Researcher: The target is barrier-to-autointegration factor-like protein: MEFRGSVTNEFSKGKEYYEAETMTNTSQKHKNFVGEPMKEKSVKELAGIGIVLGGRLEEKGFLKAKDVLGQFLLLKQDRDSFKNWLHQVCFARNKQSEDCYRCLREWCDSFI

The starting nanobody, numbered sequentially along its chain, is: EVQLVESGGGLVQAGGSLRLSCVASGITISSEILAWYRQPPGNERDWVATITESGTAYADSVKGRFTVSRDNAKNTLYLQMNSLEPEDTATYYCWDAIYIIWGQGTLVTVSS

Here is the predicted structure of the unmutated complex.
Amino acid sequence: MEFRGSVTNEFSKGKEYYEAETMTNTSQKHKNFVGEPMKEKSVKELAGIGIVLGGRLEEKGFLKAKDVLGQFLLLKQDRDSFKNWLHQVCFARNKQSEDCYRCLREWCDSFI
Amino acid sequence: EVQLVESGGGLVQAGGSLRLSCVASGITISSEILAWYRQPPGNERDWVATITESGTAYADSVKGRFTVSRDNAKNTLYLQMNSLEPEDTATYYCWDAIYIIWGQGTLVTVSS
């Protein structure tokens, strides 16, 4: 999907810029994350998980990306279950949780 | 160096029980994401069970019959297999998600 949707085509607010920048950072974070073993990487290195969501995850005891991977695997990699859990634990919105899901899903496809 | 070494496989009659062990070295398993996989003869590797700090999950085909556990003092992952069926015949592997390390496998043969 192109980033020219109604929100993108109406660059009249800082919020729209913030969303476009977040999406760009998420794509780079995705590529960086799925290309290697995650080891001890921070939760903030997961696509879709920035400073705010990362902070909330850390407050709940999920400090590293591996902690989130643990939940993903316990939920049997199920998309809807994982996205719902991420919303419950750190209030991730649909796009953020979808990006994180795809990041973990692709990582697992490459390394499992 | 990180290593996983499985043992405990063998020949067992249908309805019987067997406990597999996976001894880890070079890592401390208490904070790891660990899993058992199995590869039936001539088939692809199938997921069996996962254990994390926060819980366990099982494939539907083994739920209620298999139990994954660990002994942190012995740095050892276990798979207790009860009510074994011929369809459980496979080489069983332990796997660490963080280091992307597989053991060498241990063969389980269930005779009818």

Modeller: All structures and outcomes here are predicted rather than measured, and real binding may differ.

Researcher: What does Ile98 to Ala, in the binder's CDR3, do?

Modeller: The modelled interface improves greatly, and this candidate becomes the incumbent. The starting design has no reliable placement on the target. Ala98 forms backbone-to-backbone hydrogen bonds with target Met38 and Lys39 and rests against Lys39 and Lys66. Its small side chain probably lets the backbones come close enough to pair.

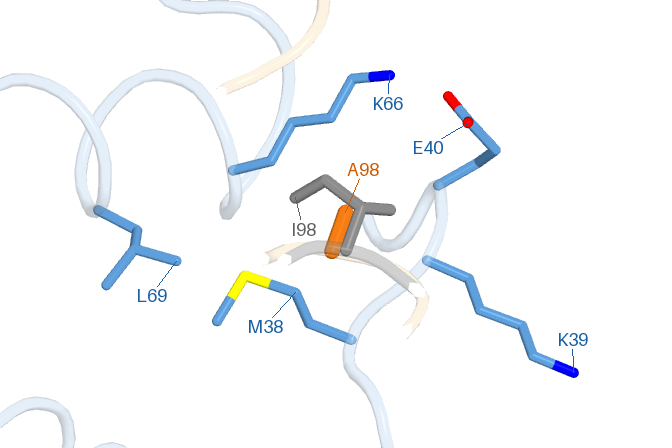
Ile98 to Ala, with the old side chain gray, the new one orange, and target Met38, Lys39, Glu40, Lys66 and Leu69 blue. These views use one predicted model apiece and draw its polar contacts as dashes; the discussion ignores those that don't recur across predictions.

Researcher: With Ala98 in place, what about Glu32 to Asp in CDR1?

Modeller: Predicted affinity falls sharply, so Glu32 stays. Both acids form a salt bridge with target Lys66, and Asp even avoids the like charge of target Glu40. The shorter side chain may strain the bridge, but the contacts alone don't explain the loss.

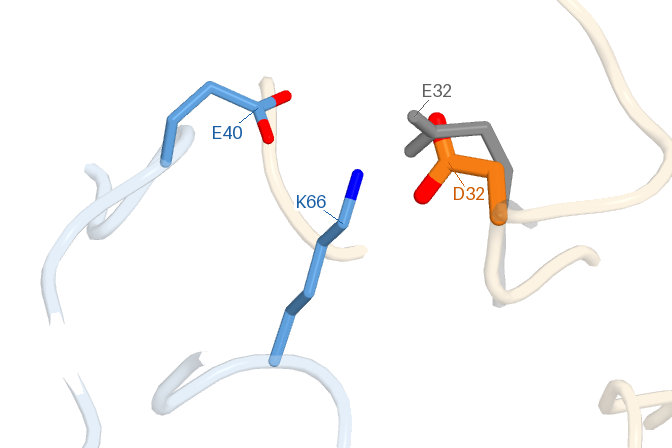
Glu32 to Asp, with target Glu40 and Lys66.

Researcher: And Thr52 to Glu in CDR2?

Modeller: That scores far below the incumbent. Thr52 lies against Gly70 and Leu74 on a target helix, whereas with Glu the binder cannot be placed with confidence. A longer, charged side chain is probably a poor match for that nonpolar patch.

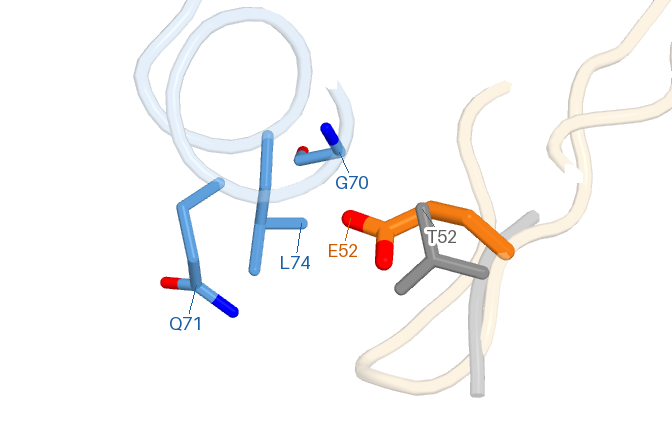
Thr52 to Glu, with target Gly70, Gln71 and Leu74.

Researcher: How does Gly55 to Ser, in the same loop, fare?

Modeller: It is predicted to be harmless but no real help, so Gly55 remains. Glycine only grazes target Leu74. Serine makes fuller contact, and binder Trp95 now meets target Leu73, so added contact need not mean a better design.

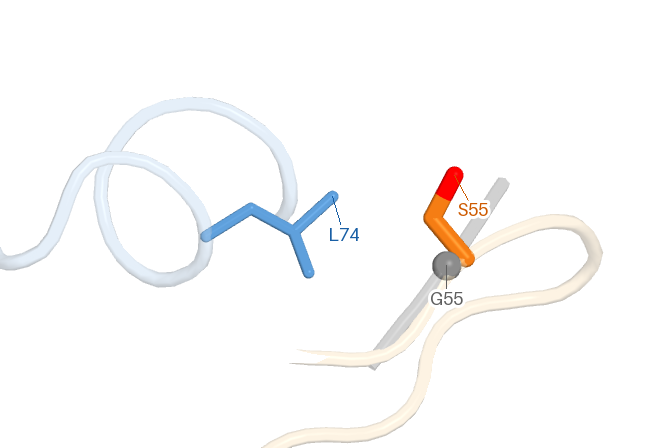
Gly55 to Ser, with target Leu74.

Researcher: Back in CDR3, what happens with Ala98 to Tyr?

Modeller: The modelled interface deteriorates. Tyr touches target Lys39 and Glu40 and hydrogen-bonds to Glu40, but gives up the backbone pairing with Met38 and Lys39. Binder Glu32 also loses its salt bridge to target Lys66, and binder Tyr99 its contact with Lys39. The ring seems to displace the loop.

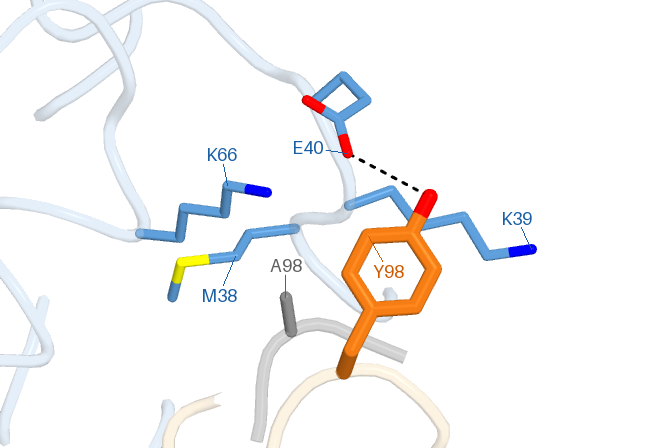
Ala98 to Tyr, with target Met38, Lys39, Glu40 and Lys66.

Researcher: What about Ile100 to Glu, further along CDR3?

Modeller: It is predicted to be very harmful. Ile100 sits against target Pro37, Trp107 and Phe111, a hydrophobic cluster. Glu keeps Pro37 and Phe111 but loses Trp107, and putting a charge among those rings probably costs hydration with no partner to compensate.

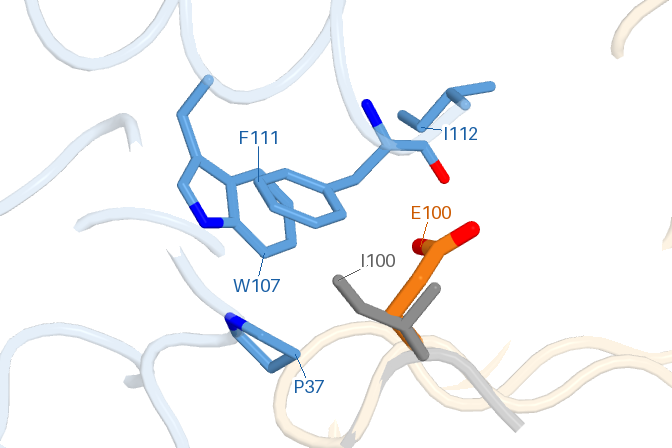
Ile100 to Glu, with target Pro37, Trp107, Phe111 and Ile112.

Researcher: And its CDR3 neighbour, Tyr99 to Arg?

Modeller: Predicted affinity is lower. Tyr99 lies along target Lys39 and Glu40 and hydrogen-bonds to Glu40. Arg makes a salt bridge with Glu40, but loses that packing and brings its positive charge near target Lys66, which may offset the attraction.

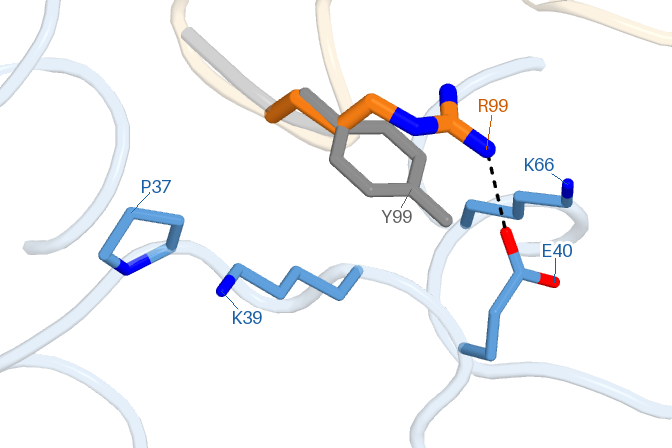
Tyr99 to Arg, with target Pro37, Lys39, Glu40 and Lys66.

Researcher: How does Tyr99 to Gln compare with the incumbent?

Modeller: It scores far below it. Tyrosine's contacts with target Lys39 and Glu40 give way to a complex with no dependable arrangement. Gln can form hydrogen bonds too, so that ability alone appears insufficient here.

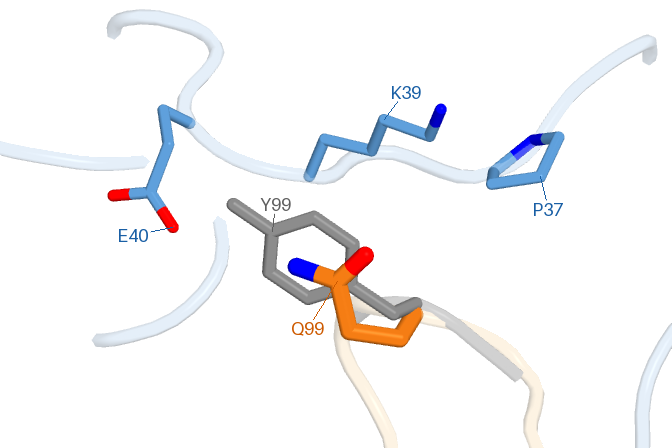
Tyr99 to Gln, with target Pro37, Lys39 and Glu40.

Researcher: What does Ala98 to Met give?

Modeller: Predicted affinity is much lower. Where Ala pairs with the backbone of target Met38 and Lys39, Met leaves the binder's position uncertain. There are no new contacts to interpret, though even a flexible side chain may need too much room.

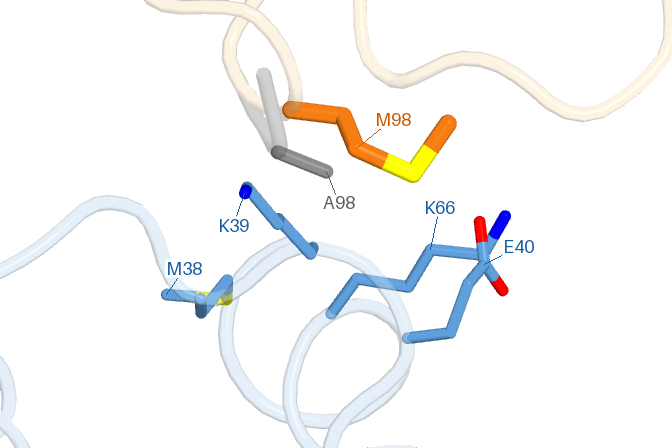
Ala98 to Met, with target Met38, Lys39, Glu40 and Lys66.

Researcher: In CDR1, what about Ile33 to Phe?

Modeller: The modelled interface deteriorates badly. Ile33 leans on the target helix at Lys66, Leu69 and Gly70, and with Phe no trustworthy docking emerges. The rigid aromatic ring is plausibly too bulky so close to the helix.

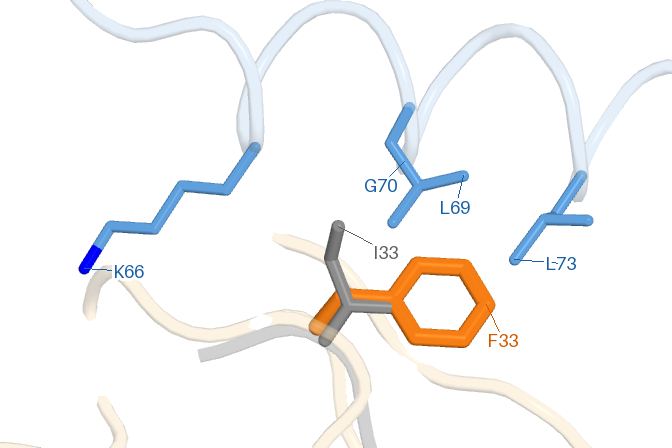
Ile33 to Phe, with target Lys66, Leu69, Gly70 and Leu73.

Researcher: What is the effect of Ile100 to Trp?

Modeller: Predicted affinity falls steeply. Trp still touches target Pro37 and Phe111 and adds a hydrogen bond to the Phe111 backbone, but like Glu it loses target Trp107. Fitting the whole cluster seems to matter more than offering a large surface.

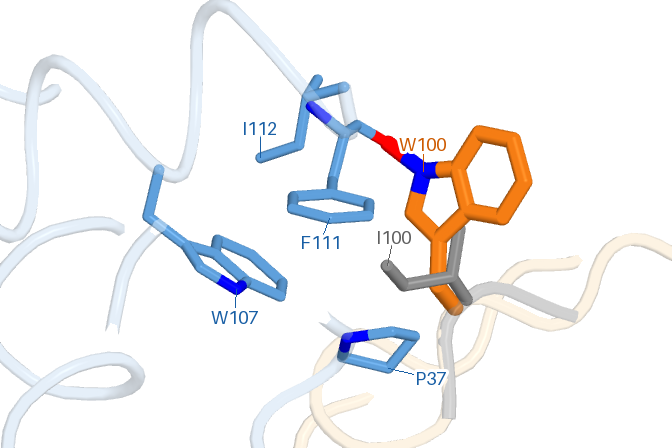
Ile100 to Trp, with target Pro37, Trp107, Phe111 and Ile112.

Researcher: And Tyr99 to Phe?

Modeller: This mutation is predicted to be strongly harmful. Phe lacks only the hydroxyl and stays against target Lys39, but both the hydrogen bond and the packing with target Glu40 disappear. That suggests the hydroxyl helps anchor the ring on this loop.

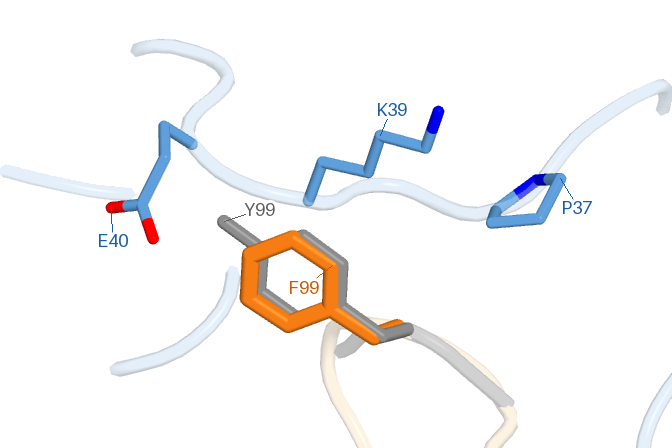
Tyr99 to Phe, with target Pro37, Lys39 and Glu40.

Researcher: What about Ile33 to Pro?

Modeller: Predicted affinity rises, and Pro33 joins Ala98 in the incumbent. Pro keeps the contact with target Lys66 but drops Leu69 and Gly70, while binder Ala98 stops resting against target Lys39. Those losses don't explain a gain. Proline restricts the backbone, so it may hold CDR1 in a useful shape.

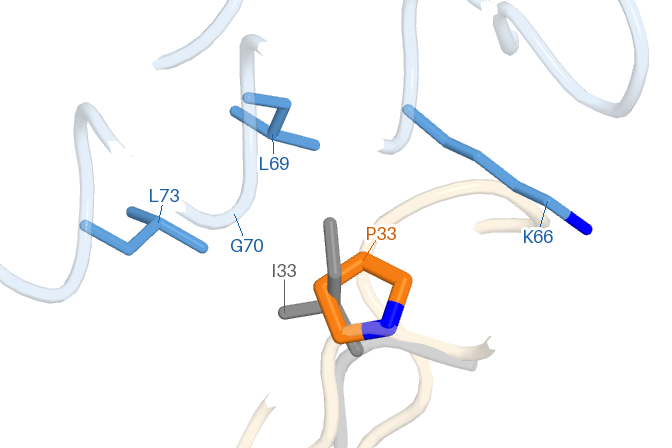
Ile33 to Pro, with target Lys66, Leu69, Gly70 and Leu73.

Researcher: On that background, how does Tyr58 to Arg in CDR2 do?

Modeller: Predicted affinity is essentially unchanged, and Tyr58 is retained. Either residue hydrogen-bonds to target Lys76 through its backbone, which is probably why the swap matters little. Binder Lys63 is no longer near the like charge of Lys76, with no evident benefit.

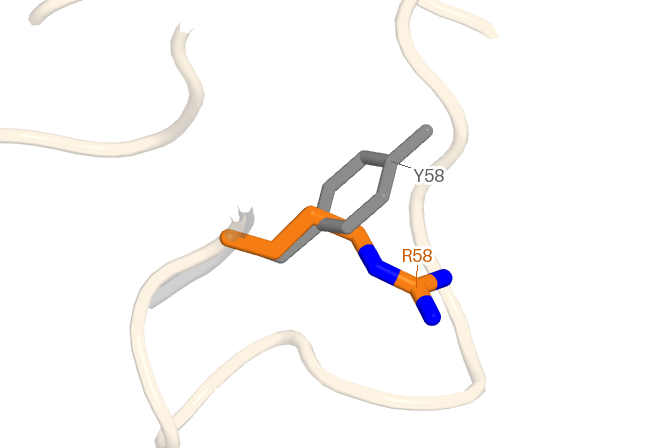
Tyr58 to Arg, with no target residue close enough to be drawn.

Researcher: What happens with Ala98 to Val?

Modeller: The candidate scores far below the incumbent. Val touches target Lys39 and Lys66 and keeps the backbone bond to Lys39, but loses the one to Met38. Binder Glu32 loses its salt bridge, and binder Tyr99 its packing against target Glu40. New contacts with target Gly70, Leu73 and Trp107 don't compensate. Even a small branch seems to shift the binder.

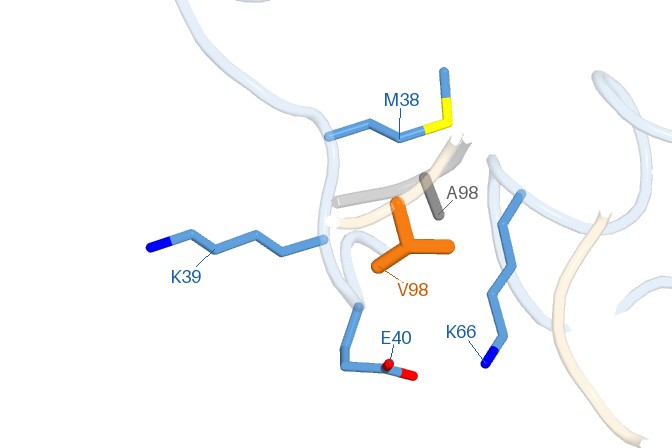
Ala98 to Val, with target Met38, Lys39, Glu40 and Lys66.

Researcher: And Tyr99 to Trp?

Modeller: It is predicted to be harmful. Like Tyr, Trp lies against target Lys39 and Glu40 and hydrogen-bonds to Glu40, so the contacts leave the difference unexplained. The larger ring may achieve them with poorer geometry.

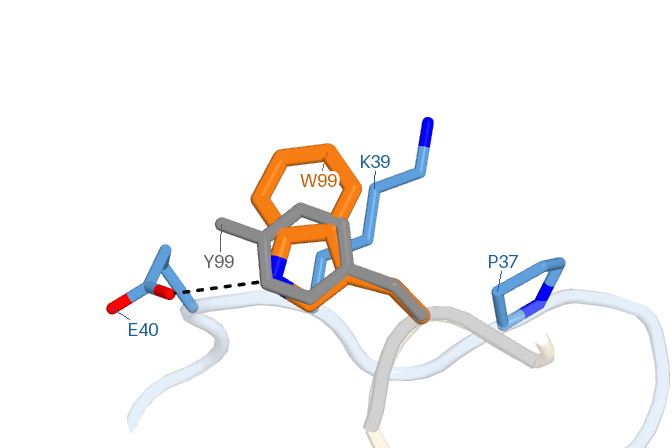
Tyr99 to Trp, with target Pro37, Lys39 and Glu40.

Researcher: What does Ile100 to Val do?

Modeller: The modelled interface improves, and Val100 is carried forward with Pro33 and Ala98. Val meets target Pro37, Trp107 and Phe111 just as Ile does, so no new contact accounts for the gain. Being a carbon smaller, it may settle into the cluster more easily.

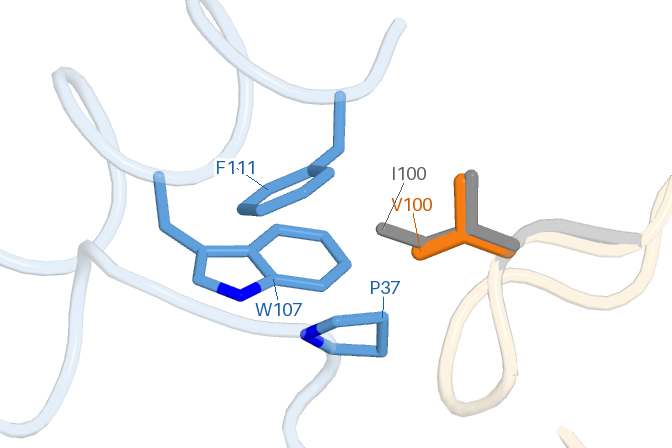
Ile100 to Val, with target Pro37, Trp107 and Phe111.

Researcher: How does Ala98 to Leu fare?

Modeller: Predicted affinity is far lower. Leu touches target Lys39 and Glu40, but the backbone pairing is gone, as is the salt bridge from binder Glu32 to target Lys66. Binder Pro33 gains target Leu69 and Gly70, and binder Thr50 moves from target Leu74 to Leu73, again suggesting a displaced binder.

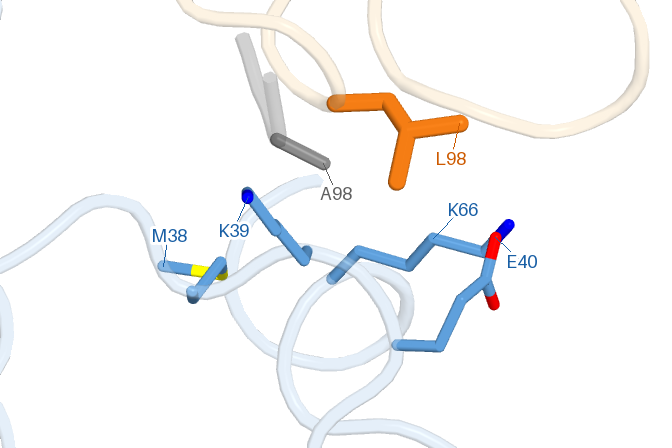
Ala98 to Leu, with target Met38, Lys39, Glu40 and Lys66.

Researcher: What about Tyr99 to Leu?

Modeller: It scores below the incumbent. Leu keeps contact with target Lys39, but no longer touches target Glu40 and has no polar group to bond with it. As with Phe, losing Glu40 is a likely cost.

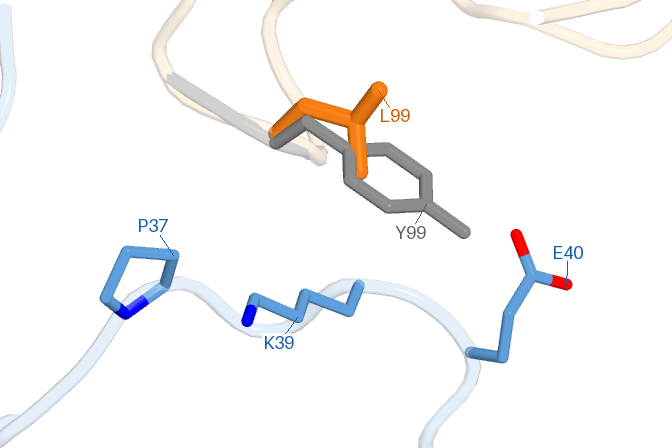
Tyr99 to Leu, with target Pro37, Lys39 and Glu40.

Researcher: Which design is best overall?

Modeller: The one combining Ile33 to Pro, Ile98 to Ala and Ile100 to Val. Its predicted affinity is far higher than the start's, and its interface is modelled with confidence. Its sequence is: EVQLVESGGGLVQAGGSLRLSCVASGITISSEPLAWYRQPPGNERDWVATITESGTAYADSVKGRFTVSRDNAKNTLYLQMNSLEPEDTATYYCWDAAYVIWGQGTLVTVSS

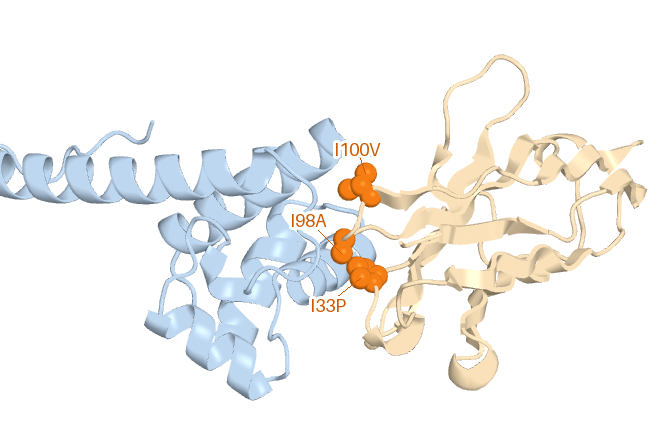
The final complex, with the target pale blue, the binder pale orange and the side chains that differ from the start as orange spheres.

Researcher: So what does this target want from a binder?

Modeller: The predictions favor a CDR3 that fits closely against the target loop from Pro37 to Glu40. At binder position 98 they favor Ala, whose backbone pairs with target Met38 and Lys39. Every larger residue tried does worse, though not in order of size. At 99 they favor Tyr, which combines packing with a hydrogen bond to target Glu40, and not even Phe or Trp replaces it. At 100 they favor a compact hydrophobic side chain that reaches target Pro37, Trp107 and Phe111, with Val ahead of Ile.

Along the target's helical surface, the preferred binder residues are Glu32, bridging to target Lys66, Pro33 beside it, and Thr52 against target Gly70 and Leu74. Ser at binder position 55 and Arg at 58 are tolerated without gain. Binder Trp47 and Asp60 also engage target Lys76, and binder Tyr37 and Trp95 meet target Ile112, though no mutation tests their importance.

The predictions argue against bulk at binder positions 33, 98 and 100, Glu at 52 or 100, and shortening the acid at 32. They favor keeping the backbone pairing and the Lys66 salt bridge over trading them for extra contacts elsewhere.